# Mutating a nanobody against a ribosomal protein bS18 acetyltransferase

The target is [ribosomal protein bS18]-alanine N-acetyltransferase from the Parcubacteria group.

Target sequence: MKSKLIIRKFSASDMERIVEIEKASFPQGAYSKTRLKNLSKKHPNDFLIAQLADEIVGYVIAYHKAGKIDFDSLAVDKKYRKLGIGKKLVEFVLNRFRKKGLKKASLEVRSSNKKAIAFFQNLGFKTTKVIKHYYRDGEDAYLMEKI

Starting nanobody, numbered sequentially along the chain: QVQLVESGGGPVEAGGSLRLSCAASGRKAHSANMAWFRQAPGKEREFLSVLLSSGGRTSIADSVKGRFTMSRDPAKITVYLQMNGLKPEDTAVYYCAADPYGSTRRLLSPEQYDDWGQGTQVTVSS

All structures and outcomes here are computed predictions, untested by experiment.

## 1. L108S/D114K

Binding under L108S/D114K is predicted to be impaired, so the starting design remains the baseline. In its CDR3, L108 rests against target Y134, while D114 forms salt bridges with target R35 and K42 and hydrogen-bonds to N38. Lysine could be repelled there, but the candidate cannot be placed reliably, and neither mutation is isolated.

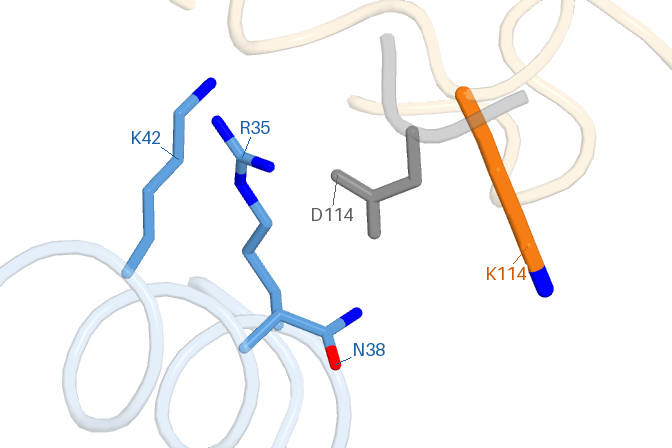
D114K near target R35, N38 and K42, with old side chains gray, new ones orange and target residues blue throughout the close-ups. Each close-up shows one of several predicted models, with close polar atoms joined by dashes; the text counts only contacts that most of the models share.

## 2. Y101H/Y113D

Against the baseline, Y101H/Y113D sharply lowers predicted affinity and is dropped. CDR3's Y101 lies against target T34 and R35 and hydrogen-bonds to N38, whereas Y113 only grazes K42. Histidine may cover this helix less well, although the candidate's position is too uncertain to tell.

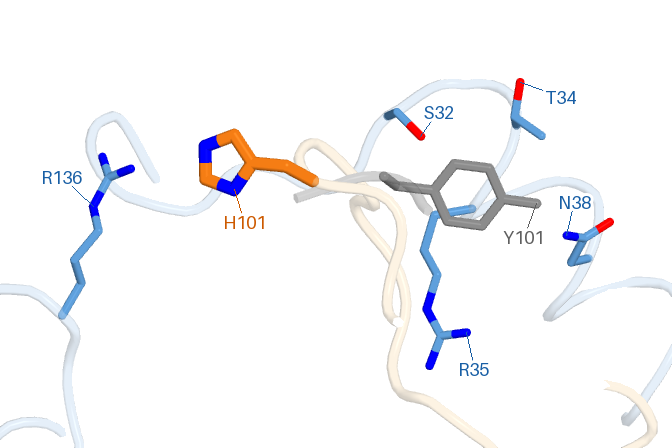
Y101H, overlaid on the earlier pose, with target S32, T34, R35, N38 and R136.

## 3. L107P

With L107P, binding is expected to increase, and this candidate becomes the baseline. Leucine scarcely reaches target Y134, whereas proline sits against it. The ring may also stiffen CDR3, offsetting lost contacts such as the backbone hydrogen bond from binder R106 to target Y134.

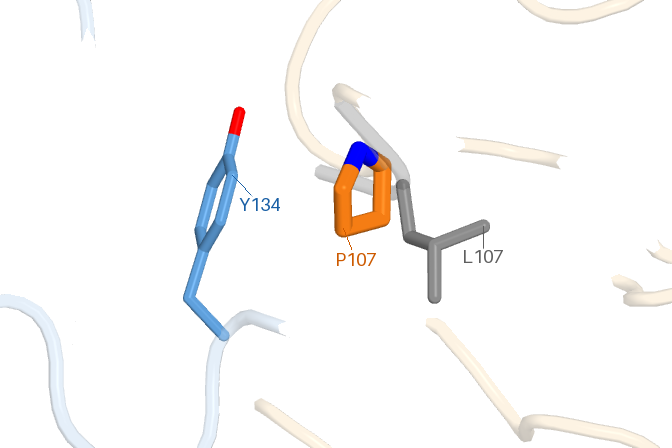
L107P beside target Y134.

## 4. L108R

The modelled interaction benefits from L108R, which is carried forward. Leucine touches target I131 and Y134, while arginine here retains only Y134, so the contacts do not explain the gain. Its long side chain may suit the aromatic ring while leaving its charge exposed to water.

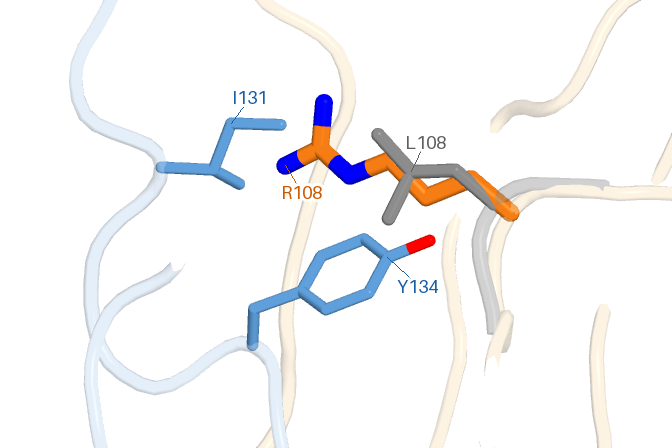
L108R with target I131 and Y134.

## 5. L52F/G55D

Relative to the baseline, L52F/G55D makes the predicted interaction stronger, and both CDR2 mutations are kept. L52 only skims the target's H133–R136 loop, and G55 has no stable contact. Both replacements lie against target R136, with D55 forming a salt bridge. An aromatic ring and a carboxylate each suit arginine, so either could contribute.

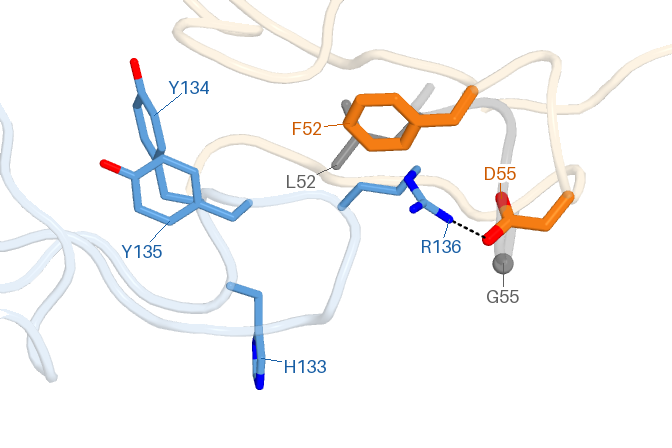
L52F/G55D beside target H133, Y134, Y135 and R136.

## 6. P110T/Q112I

With P110T/Q112I in place, the target is predicted to be engaged better, and the pair joins the baseline. In CDR3, threonine hydrogen-bonds to target K65, which proline hardly reaches. Isoleucine gives up glutamine's contacts with target Y31 but lies against R35, preserving the backbone hydrogen bond to it. Their separate contributions are unresolved.

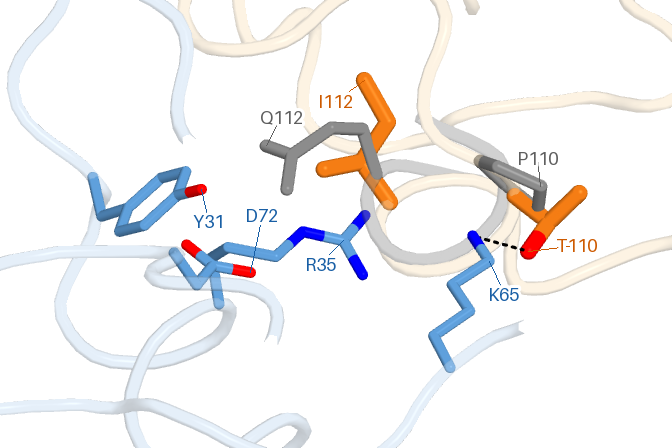
P110T/Q112I with target Y31, R35, K65 and D72.

## 7. D99K

Predicted binding under D99K is severely impaired, and aspartate stays. This CDR3 residue forms a salt bridge with target R35, whereas lysine makes only marginal contact. Binder Y101 and I112 also lose side-chain contacts with that helix, suggesting that charge reversal unsettles the surrounding patch.

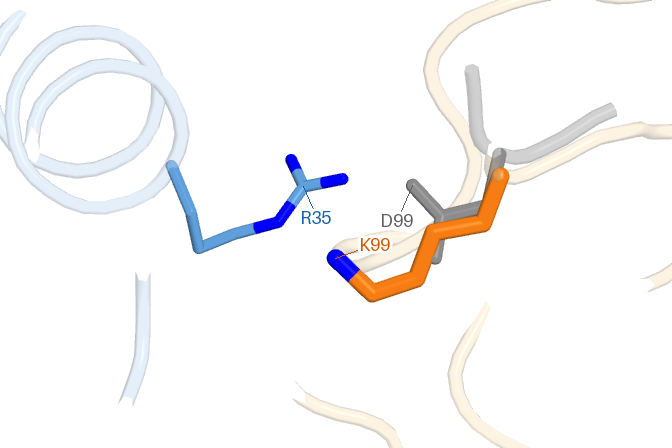
D99K beside target R35.

## 8. R108H

Compared with the baseline, R108H lowers predicted affinity and is discarded. In this baseline, binder R108 spans target I131 and Y134, but histidine reaches only Y134. Length may matter, although arginine's earlier gain comes without I131, making that contact an incomplete explanation.

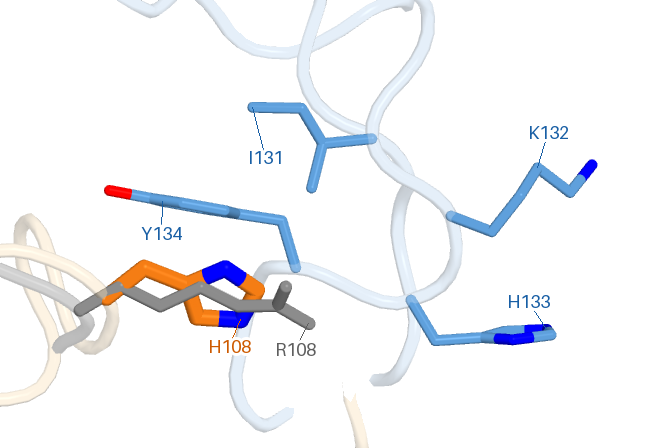
R108H with target I131, K132, H133 and Y134.

## 9. S59V/R108S

With S59V/R108S, binding is expected to decrease greatly, leaving the baseline unchanged. Valine trades binder S59's hydrogen bond to the target H133 backbone for contact with Y134. Binder S108 touches and hydrogen-bonds to Y134 but misses I131. The salt bridge from binder D55 to target R136 also disappears; either mutation could be responsible.

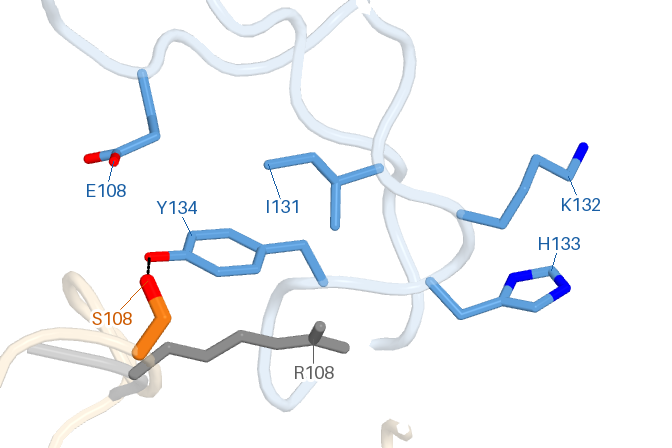
R108S with target E108, I131, K132, H133 and Y134.

## 10. D55E

The modelled interaction suffers with D55E, so aspartate is retained. Both acids contact target R136 and form the salt bridge, but binder T110 and E111 lose hydrogen bonds to target K65 and K42, respectively. The extra methylene may shift how the nanobody sits.

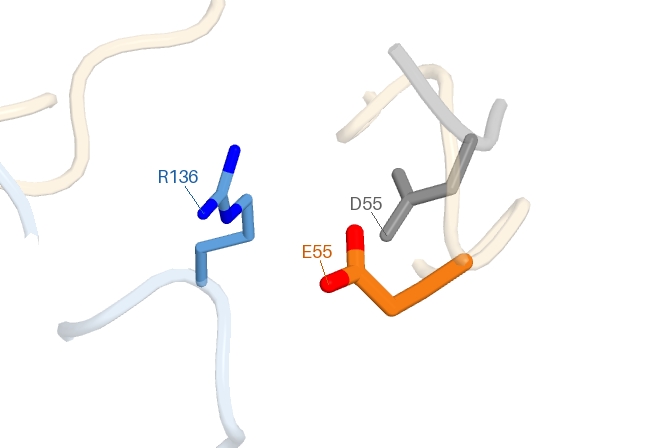
D55E beside target R136.

## 11. R106K/E111I

Relative to the baseline, R106K/E111I makes the predicted interaction much weaker and is rejected. CDR3's R106 forms salt bridges with target D70, D72 and E108 and hydrogen-bonds to Y63; lysine loses the D72 bridge and the Y63 bond. Isoleucine exchanges binder E111's contacts with target K42, H43 and Y63 for nonpolar contact with L39. Both losses plausibly matter.

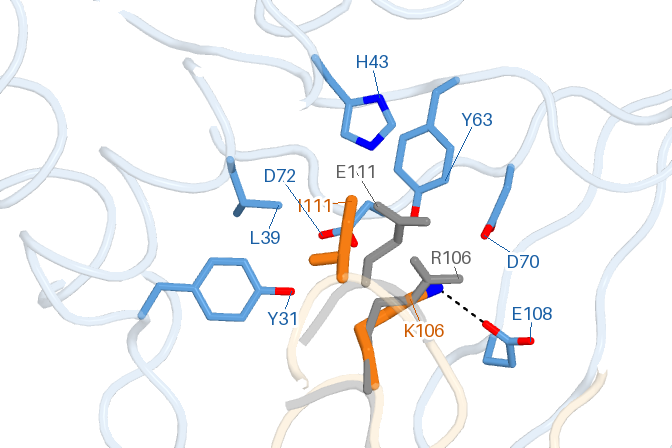
R106K/E111I with target Y31, L39, H43, Y63, D70, D72 and E108.

## 12. E111V

With E111V in place, the target is predicted to be engaged far worse, and glutamate stays. Valine touches target L39 and moves the backbone hydrogen bond from K42 to R35, losing the H43 hydrogen bond and Y63 contact. As with isoleucine, hydrophobic contact seems a poor substitute for glutamate's polar reach.

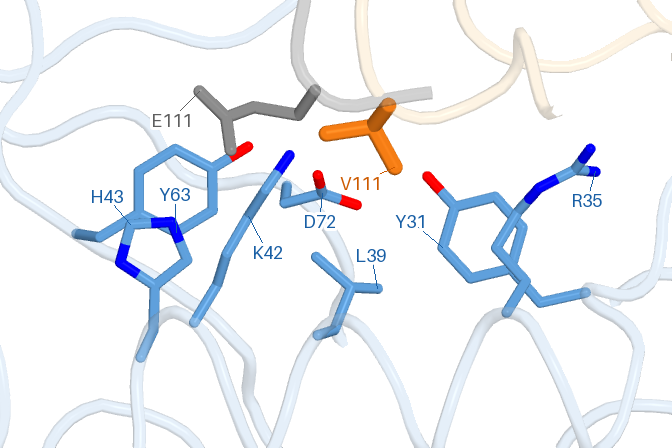
E111V with target Y31, R35, L39, K42, H43, Y63 and D72.

## 13. R106S

Binding under R106S is predicted to be heavily impaired, so arginine remains. Serine merely brushes target Y31, D72 and Y134, forfeiting the salt bridges and the Y63 hydrogen bond. Together with the lysine candidate, this suggests that the target's acidic cluster favors arginine's broad, charged guanidinium group.

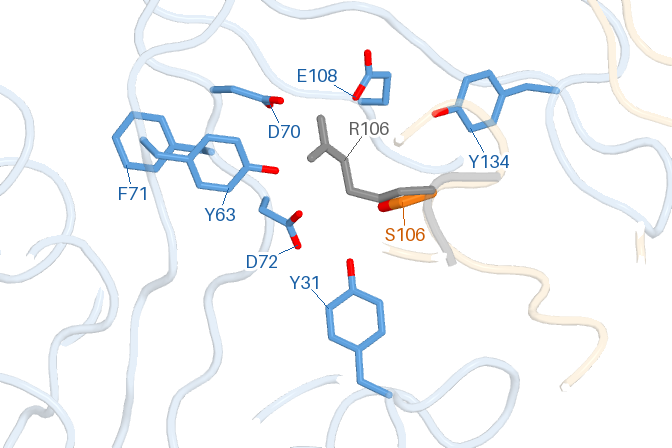
R106S with target Y31, Y63, D70, F71, D72, E108 and Y134.

## 14. P107V/I112P

Against the baseline, P107V/I112P greatly lowers predicted affinity and is dropped. Valine largely withdraws from target Y134, while P112 loses isoleucine's close contact and backbone hydrogen bond with target R35. Binder D99 also loses its bridge to R35. Moving the proline may reshape CDR3, though neither mutation is isolated.

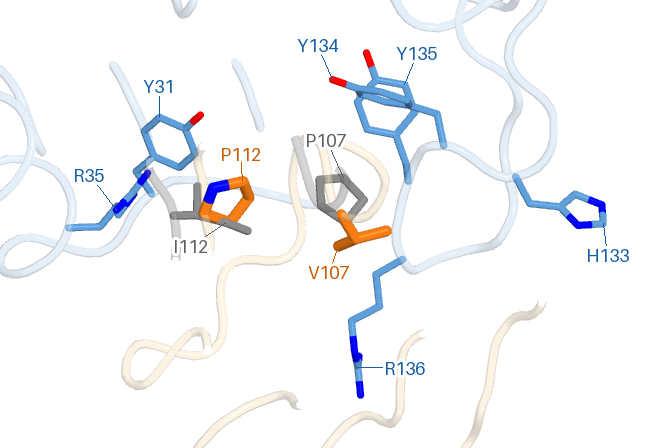
P107V/I112P with target Y31, R35, H133, Y134, Y135 and R136.

## 15. S54N/S109T

With S54N/S109T, binding is expected to decrease, and both serines stay. In CDR2, asparagine makes fuller contact with target R136, but neighboring D55 loses its salt bridge to that residue, perhaps through crowding. Binder position 109 only grazes target K65 either way, and its contribution is unclear.

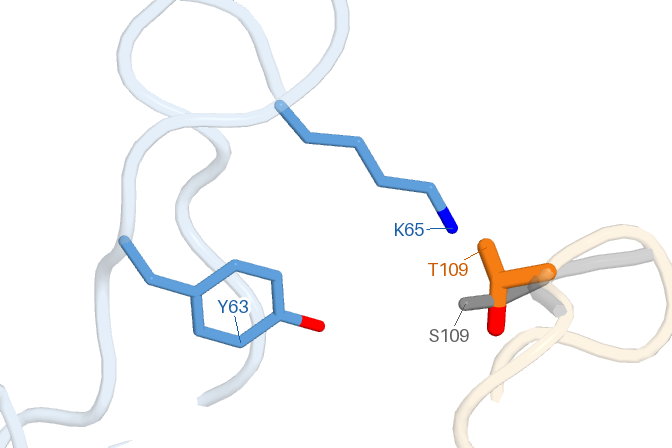
S109T with target Y63 and K65.

## 16. F52I

The modelled interaction suffers badly with F52I, so phenylalanine is kept. Both side chains touch target R136, so that contact alone cannot explain the difference. A flat ring may offer arginine a cation–π interaction that isoleucine cannot.

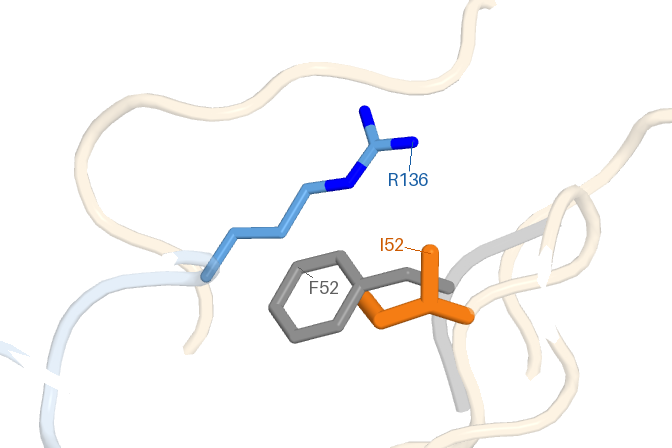
F52I beside target R136.

## The resulting design and the target's preferences

The best design, from candidate 6, carries L52F/G55D/L107P/L108R/P110T/Q112I. It is predicted to bind far better than the starting nanobody, with a confidently modelled interface.

Final sequence: QVQLVESGGGPVEAGGSLRLSCAASGRKAHSANMAWFRQAPGKEREFLSVLFSSDGRTSIADSVKGRFTMSRDPAKITVYLQMNGLKPEDTAVYYCAADPYGSTRRPRSTEIYDDWGQGTQVTVSS

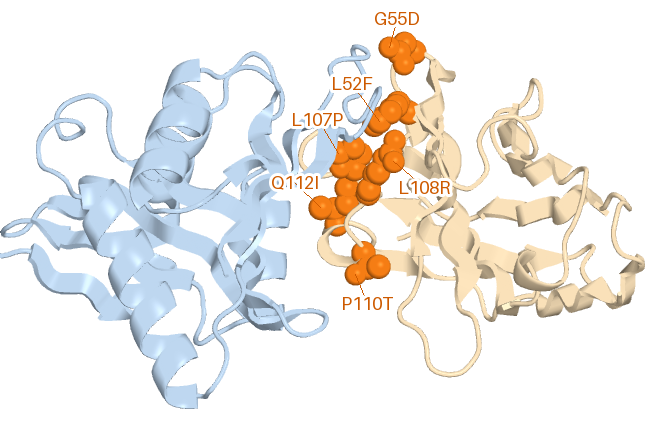
The final complex, with the target pale blue, the binder pale orange and mutated side chains as orange spheres.

The predictions favor a CDR3 that matches the target's charges. Binder R106 serves the acidic D70, D72 and E108 cluster, while R105, never varied, pairs with target E22. The target's R35–H43 stretch favors acids at binder positions 99, 111 and probably 114, with Y101 and I112 lying against the helix and T110 bonding to nearby target K65.

Around target Y134, the predictions favor a compact proline at binder position 107 and a long arginine at 108. Target R136 is best served by an aromatic ring at binder position 52 and a short acid at 55.

They disfavor positive charge facing target R35, small or nonpolar replacements for binder R106 and E111, respectively, and shorter side chains at binder position 108. Even D55E, which preserves its salt bridge, weakens predicted binding, suggesting that geometry matters alongside charge.